Interviewer: A valine sits midway along the target strand that this 73-residue minibinder pairs with. The target is a methyltransferase domain from Nocardia.

Its sequence is: MPGARFQVADAVRLGADPAAAAELGAFDTIVDSALFHIFREDPGTRAAYVRSLHALCVPGGLVHVLALSDIDPGFGPRISDRLLRESFDAGWELEDLRPASYRGRVTPVVADQVAGLHVAENGTVETAAWLARVRRV

The starting binder is: MKLEKLLEKELKVTPEEFKKMTEEEVMELIYDAVQDYLEETKGDDFSAFSISYLVLAREDDDELNIFIFKKAN

Structure prediction before any mutation:
């Protein structure tokens, strides 16, 4: 069983500071879950974040992104598939982008906004998402 | 954006097994690890609608680097 090493890092800063990124090394697989979509309305930070991913990913490596989709009404920072295509442009090759599901938990904060959706017995709802796979060129 | 470490937990797969997993399998593996952690340590304190995280992996080290975030207020 492999060990996992957890580190606290500012991913946006790593892309903006090559020395910090070089200290971590580079990775052949990166998984972004529900993180990219936070930058929906901040193009500057979004671009810096994607540069951080580029610095962290080896040439030929992969980044997988799971983000909330705007295809259906829902809660949270829902994005279009176009935002993914546009953000992972120069330096990336988009290999796949498809509809997917994200399991969100119904909390008191979101209860009114998920009313009318089917809430499973364990207190979760399935919401529309995008699952993208981009290759570092 | 300020990122906070959320999770310290060993994954139950080898790096070679991880490379062979489908995208959906990887997403489920990490989601389950985060949910197990929250149930064991925080209960509903971290039961946000979504939990934002970044996983960094490379096969040469036999290690996965996981950075789990929630957006700081």
């Amino acid at each position: 069983m492999p060990g996992a090493r957890f580190q606290v890092a500012d991913a946006v800063r790593l892309g903006a500071d090559p020395a910090a990124a070089a200290e971590l090394g580079a990775f052949d697989t990166i998984v972004d879950s529900a993180l990219f979509h936070i930058f929906r309305e901040d193009p500057g930070t979004r671009a810096a974040y994607v540069r951080s991913l580029h610095a962290l990913c080896v040439p030929g490596g992969l980044v997988h992104v799971l983000a909330l989709s705007d295809i259906d009404p829902g809660f949270g920072p829902r994005i279009s598939d176009r935002l993914l295509r546009e953000s992972f442009d120069a330096g990336w090759e988009l290999e796949d982008l498809r509809p997917a599901s994200y399991r969100g938990r119904v909390t008191p904060v979101v209860a009114d906004q998920v009313a009318g959706l089917h809430v499973a017995e364990n207190g979760t709802v399935e919401t529309a998402a995008w699952l993208a796979r981009v290759r570092r060129v | 954006m300020k990122l906070e470490k959320l999770l310290e937990k060993e994954l139950k797969v080898t790096p070679e097994e991880f490379k062979k997993m489908t995208e959906e399998e990887v997403m489920e593996l990490i989601y389950d690890a985060v949910q197990d952690y929250l149930e064991e340590t925080k209960g509903d304190d971290f039961s946000a609608f979504s939990i934002s995280y970044l996983v960094l992996a490379r096969e040469d080290d036999d290690e996965l680097n996981i950075f789990i975030f929630k957006k700081a207020n």

How do they meet?

Designer: Every structure and effect on binding here is computed, not measured. That valine is target V31. The binder's second strand runs beside it, making backbone hydrogen bonds through Y53, V55 and A57. The binder's second helix reaches target H64 and R103, and its loop residue F49 lies against target F75 and V114.

Interviewer: What happens with the binder replacements L11→I and Y31→S?

Designer: Predicted binding is essentially unchanged, so the starting design remains the parent, the best design so far. Binder I11 gains a backbone bond to target P2, while S31 gives up the tyrosine's contacts with target R103. The effects may cancel.

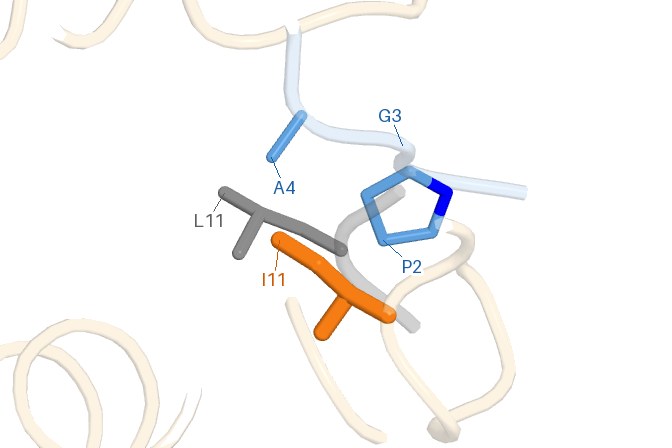
L11→I near target P2, G3 and A4, with the old side chain gray, the new one orange and the target blue. Each close-up shows one of several predicted models, with close polar atoms joined by dashes; the text counts only contacts that most of the models share.

Interviewer: And E23→R, Y53→D and V55→Y?

Designer: They are predicted to weaken binding greatly. The parent's E23 forms salt bridges with target R98 and R133, which an arginine might repel. The candidate cannot be placed reliably, though, so its contacts are unknown.

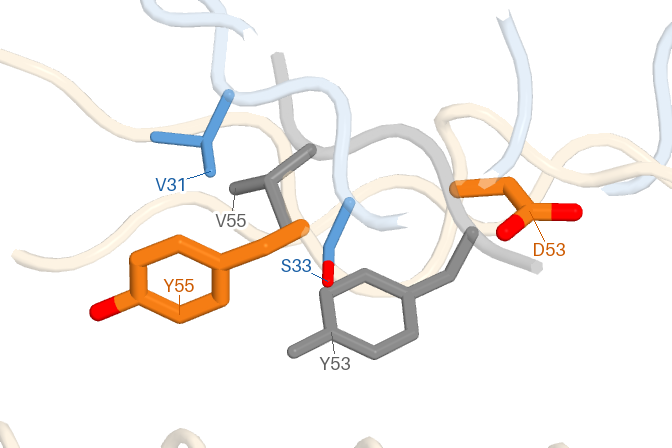
V55→Y and Y53→D with target V31 and S33.

Interviewer: What about E23→S, A48→D and F49→L?

Designer: This candidate is predicted to strengthen binding greatly and becomes the parent. Binder S23 loses the salt bridges but still hydrogen-bonds to target H64. L49 keeps hydrophobic contact with target F75, V114 and V125, and D48 has no stable partner. The binder also shifts: its third strand loses backbone bonds, while its M1 and L3 pair with target A11 and A9. That pairing may explain the gain, but no single replacement can be credited.

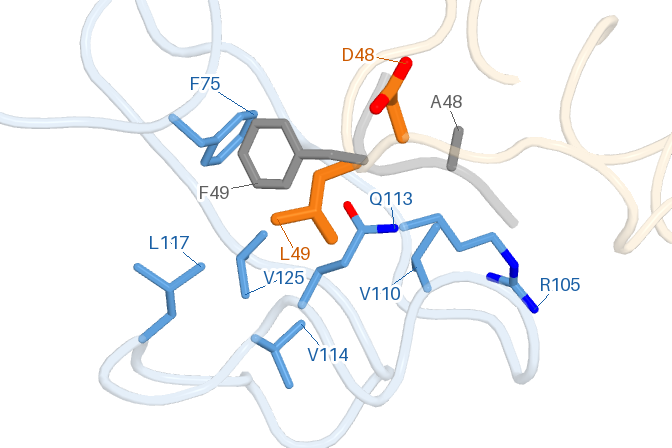
F49→L and A48→D near target F75, R105, V114 and V125.

Interviewer: How do D44→I, D45→V and A57→F fare on that parent?

Designer: They are computed to be unfavorable. Binder F57 keeps alanine's contacts with target D28 and T29, V45 reaches target V109, and I44 finds no lasting partner. Making two charged loop residues hydrophobic may be costly, as may binder L54 losing touch with target L53.

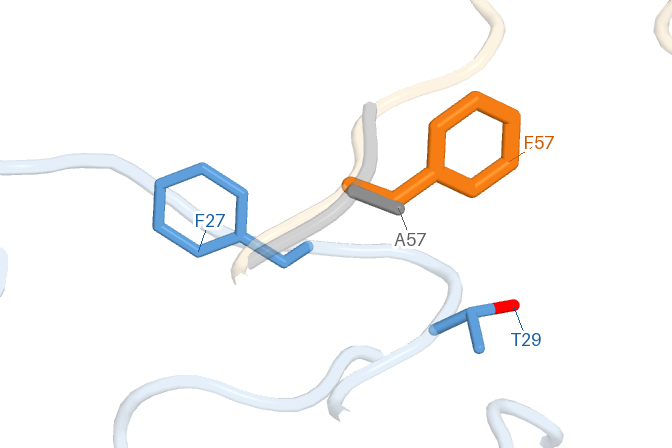
A57→F beside target F27 and T29.

Interviewer: What of S23→E, D45→E and A57→M?

Designer: The set is predicted to weaken binding sharply. Binder E23 bonds to target H64 without recovering its salt bridges, M57 keeps the strand pairing, and E45 stays unengaged. The pose moves and binder M1 loses its bonds to target D10 and A11, perhaps the larger cost.

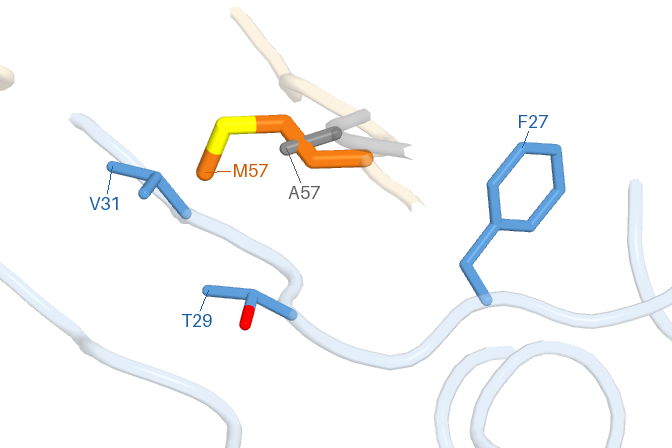
A57→M beside target F27, T29 and V31.

Interviewer: And two aromatics, E8→W and E28→Y?

Designer: That pair is computed to be unfavorable. Binder W8 makes no consistent contact, and Y28 rests against target R103 where glutamate makes a salt bridge. Losing that charge pair may hurt, though binder M1 also loses its backbone bonds.

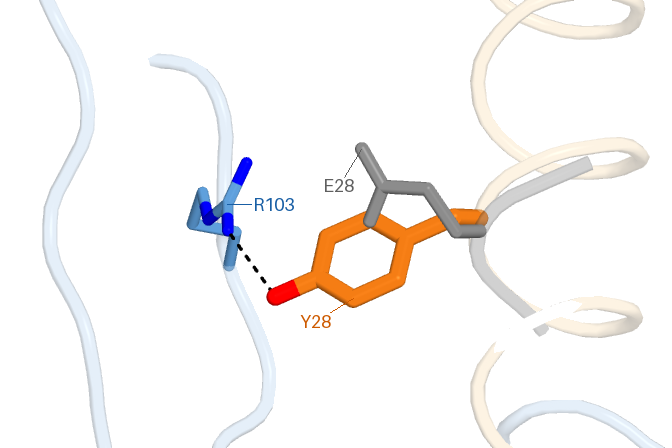
E28→Y with target R103.

Interviewer: What do S23→Q, V55→M and A57→Q do?

Designer: They are predicted to weaken binding severely. All three keep their contacts, and Q57 adds a hydrogen bond to target T29, so local contacts don't explain it. The longer side chains may displace the binder, which shifts and loses M1's hold on target D10, A11 and L35.

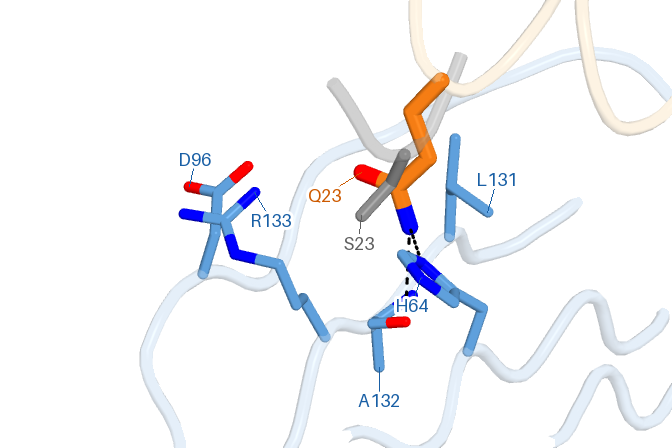
S23→Q near target H64, L131 and R133.

Interviewer: How about S23→P, L54→V and L56→A?

Designer: This candidate is computed to be highly unfavorable. Proline loses the hydrogen bond to target H64. Binder V54 only grazes target I30, and A56 keeps target F27 but loses L24 and I30. The pose shifts too. The leucines probably cover a hydrophobic surface that shorter side chains cannot.

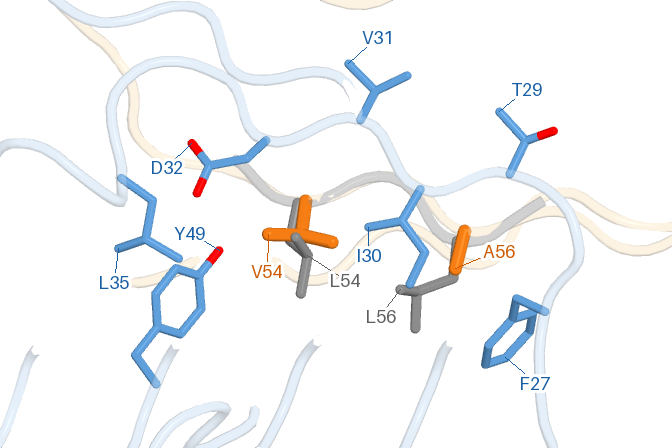
L54→V and L56→A near target F27, I30 and D32.

Interviewer: What comes of I30→A with A57→F?

Designer: Together they are predicted to strengthen binding, giving a new parent. Binder A30 settles against target V31, which isoleucine only brushes, and F57 retains its contacts with target D28 and T29. Binder S23 gains a hydrogen bond to target R133, and D48 a backbone bond to target R105. Alanine may let the helix seat better. Since A57→F also appears in a losing candidate, its company seems to matter.

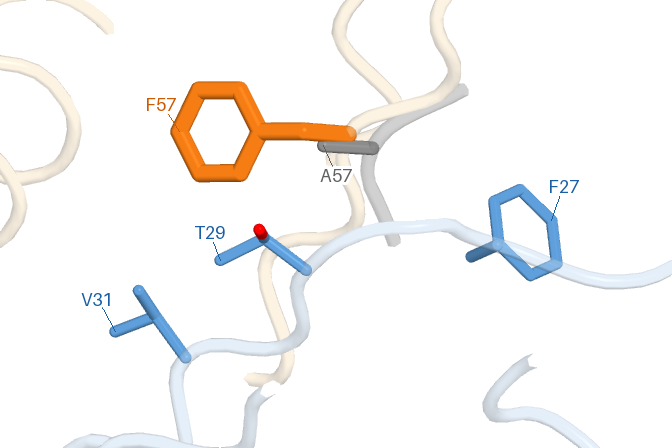
A57→F with target F27, T29 and V31.

Interviewer: And K2→L with D61→E?

Designer: They are computed to be about neutral, and the parent stays. Binder L2 touches target D10 as well as V8, apparently to little effect, while position 61 has no steady partner either way.

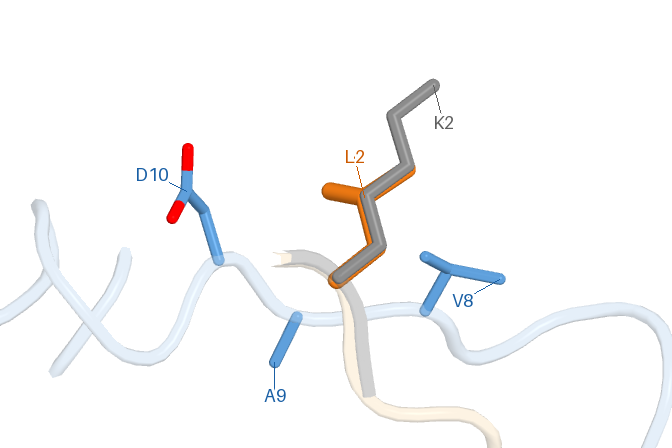
K2→L beside target V8, A9 and D10.

Interviewer: What about E39→Y and F57→D?

Designer: These are predicted to weaken binding greatly. Binder Y39 has no stable contact. D57 keeps the backbone pairing but no longer rests on target T29, and the pose shifts. A carboxylate near target D28 may be repelled.

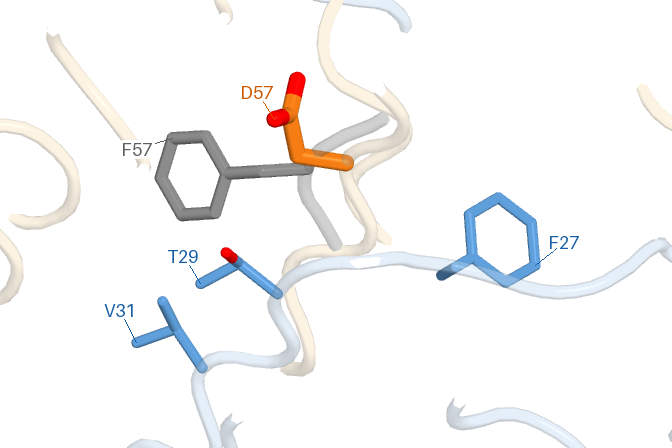
F57→D near target F27, T29 and V31.

Interviewer: How do S50→D, F57→M and E59→P compare?

Designer: The combination is computed to be strongly unfavorable. Proline has no amide hydrogen, and P59 loses the backbone bond to target D28. Binder D50 trades a bond to target Y102 for contact with V110, while M57 preserves the existing contacts. Binder K5 also unpairs from target Q7, so lost backbone bonds are a plausible cause.

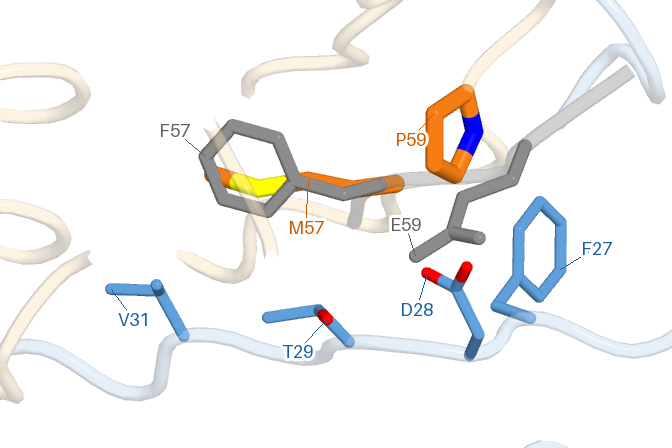
F57→M and E59→P with target F27, D28, T29 and V31.

Interviewer: And S23→W, F46→E and E59→K?

Designer: They are predicted to weaken binding. Tryptophan covers more surface but forfeits serine's hydrogen bonds to target H64 and R133. Binder E46 lets go of target R105, and the pose moves. K59 removes a like-charge pairing with target D28, but any benefit seems outweighed.

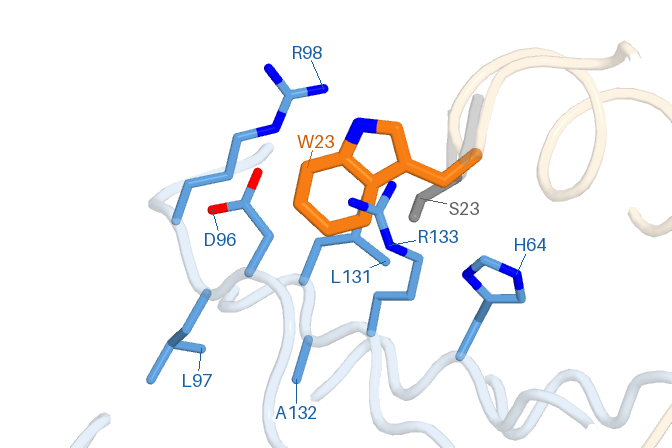
S23→W among target H64, R98, L131 and R133.

Interviewer: What is the effect of F18→V and L49→A?

Designer: It is computed to be unfavorable. Binder V18 scarcely reaches target T29, and A49 loses leucine's fit against target F75, G104 and V114. The binder loop also sheds backbone bonds to target R105. Either truncation could be responsible.

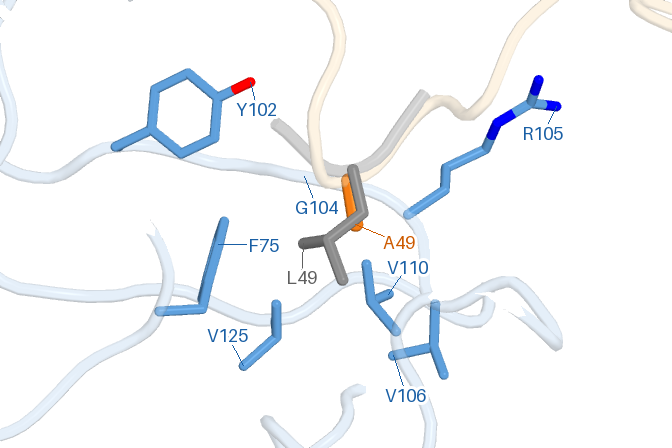
L49→A near target F75, Y102, G104 and R105.

Interviewer: What about D44→Y, F46→Y and F67→S?

Designer: Predicted binding holds about level, so they are not kept. Binder Y44 engages target R105, Y46 moves from R105 to target T107, and S67 loses contact with target F27. The loop appears able to exchange one set of contacts for another.

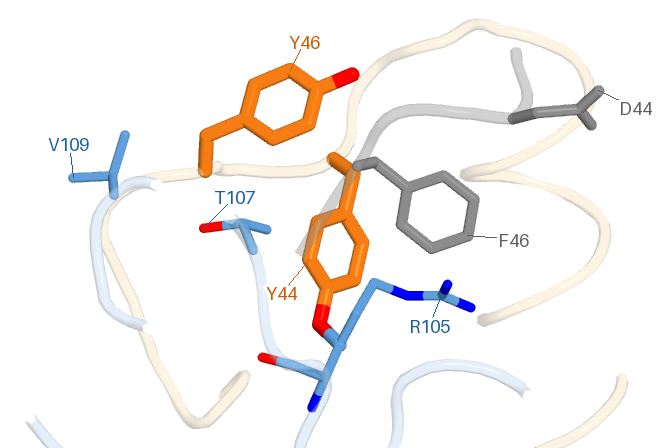
F46→Y and D44→Y near target R105, T107 and V109, with the old binder overlaid on the new pose.

Interviewer: And V26→T, Y31→Q and F67→K?

Designer: This candidate is computed to be roughly neutral, and the parent stands. Binder T26 still touches target H64, Q31 loses target R103, and K67 stays against target F27 while bonding to the backbone of target L24. Once more, the binder's Y31 looks dispensable.

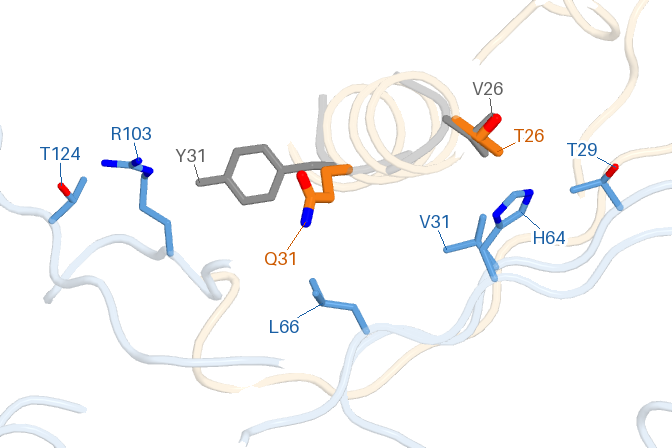
V26→T and Y31→Q near target H64, L66 and R103.

Interviewer: How do E4→R, V55→A and F67→K fare?

Designer: They are predicted to weaken binding drastically. Binder R4 has no lasting partner, A55 keeps the backbone bond to target V31, and K67 bonds to target Q7. Those contacts explain little, but binder M1 again detaches from target D10, A11 and L35, which may matter more.

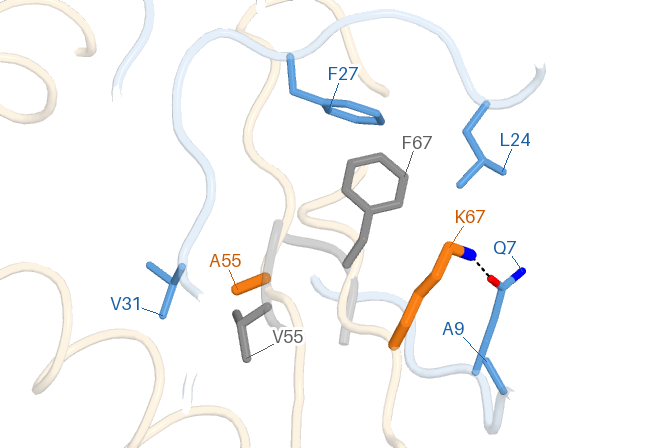
V55→A and F67→K near target Q7, F27 and V31.

Interviewer: Which design comes out best overall?

Designer: The one carrying E23→S, A48→D and F49→L, followed by I30→A and A57→F. Together they are predicted to strengthen binding greatly over the start, with a confidently modelled interface.

Its sequence is: MKLEKLLEKELKVTPEEFKKMTSEEVMELAYDAVQDYLEETKGDDFSDLSISYLVLFREDDDELNIFIFKKAN

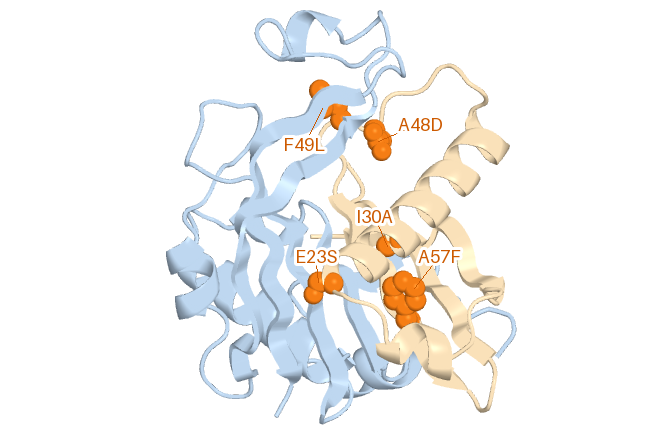
The final complex, with the target pale blue, the binder pale orange and side chains that differ from the start as orange spheres.

Interviewer: So what does this target want from a binder?

Designer: The predictions favor backbone pairing in two places: binder residues 53 to 59 along target D28 to S33, and binder M1, L3 and K5 along target Q7 to A11. Many unfavorable candidates lose part of the latter.

They favor leucines at binder positions 54 and 56 over target I30, valine at 55 beside target V31, phenylalanine at 57 on target T29, and leucine at 49 against target F75 and V114. On the binder helix, they favor a small hydrogen-bonding residue at 23 for target H64, alanine at 30 against target V31, and glutamate at 28 for target R103. Binder positions 2, 31 and 67 appear more tolerant.

Because the replacements come in groups, each preference is an inference. With that caution, the predictions argue against shortening the binder's hydrophobic anchors, placing bulky residues at 23, putting aspartate at 53 or 57, and using proline where it removes a hydrogen bond to the target.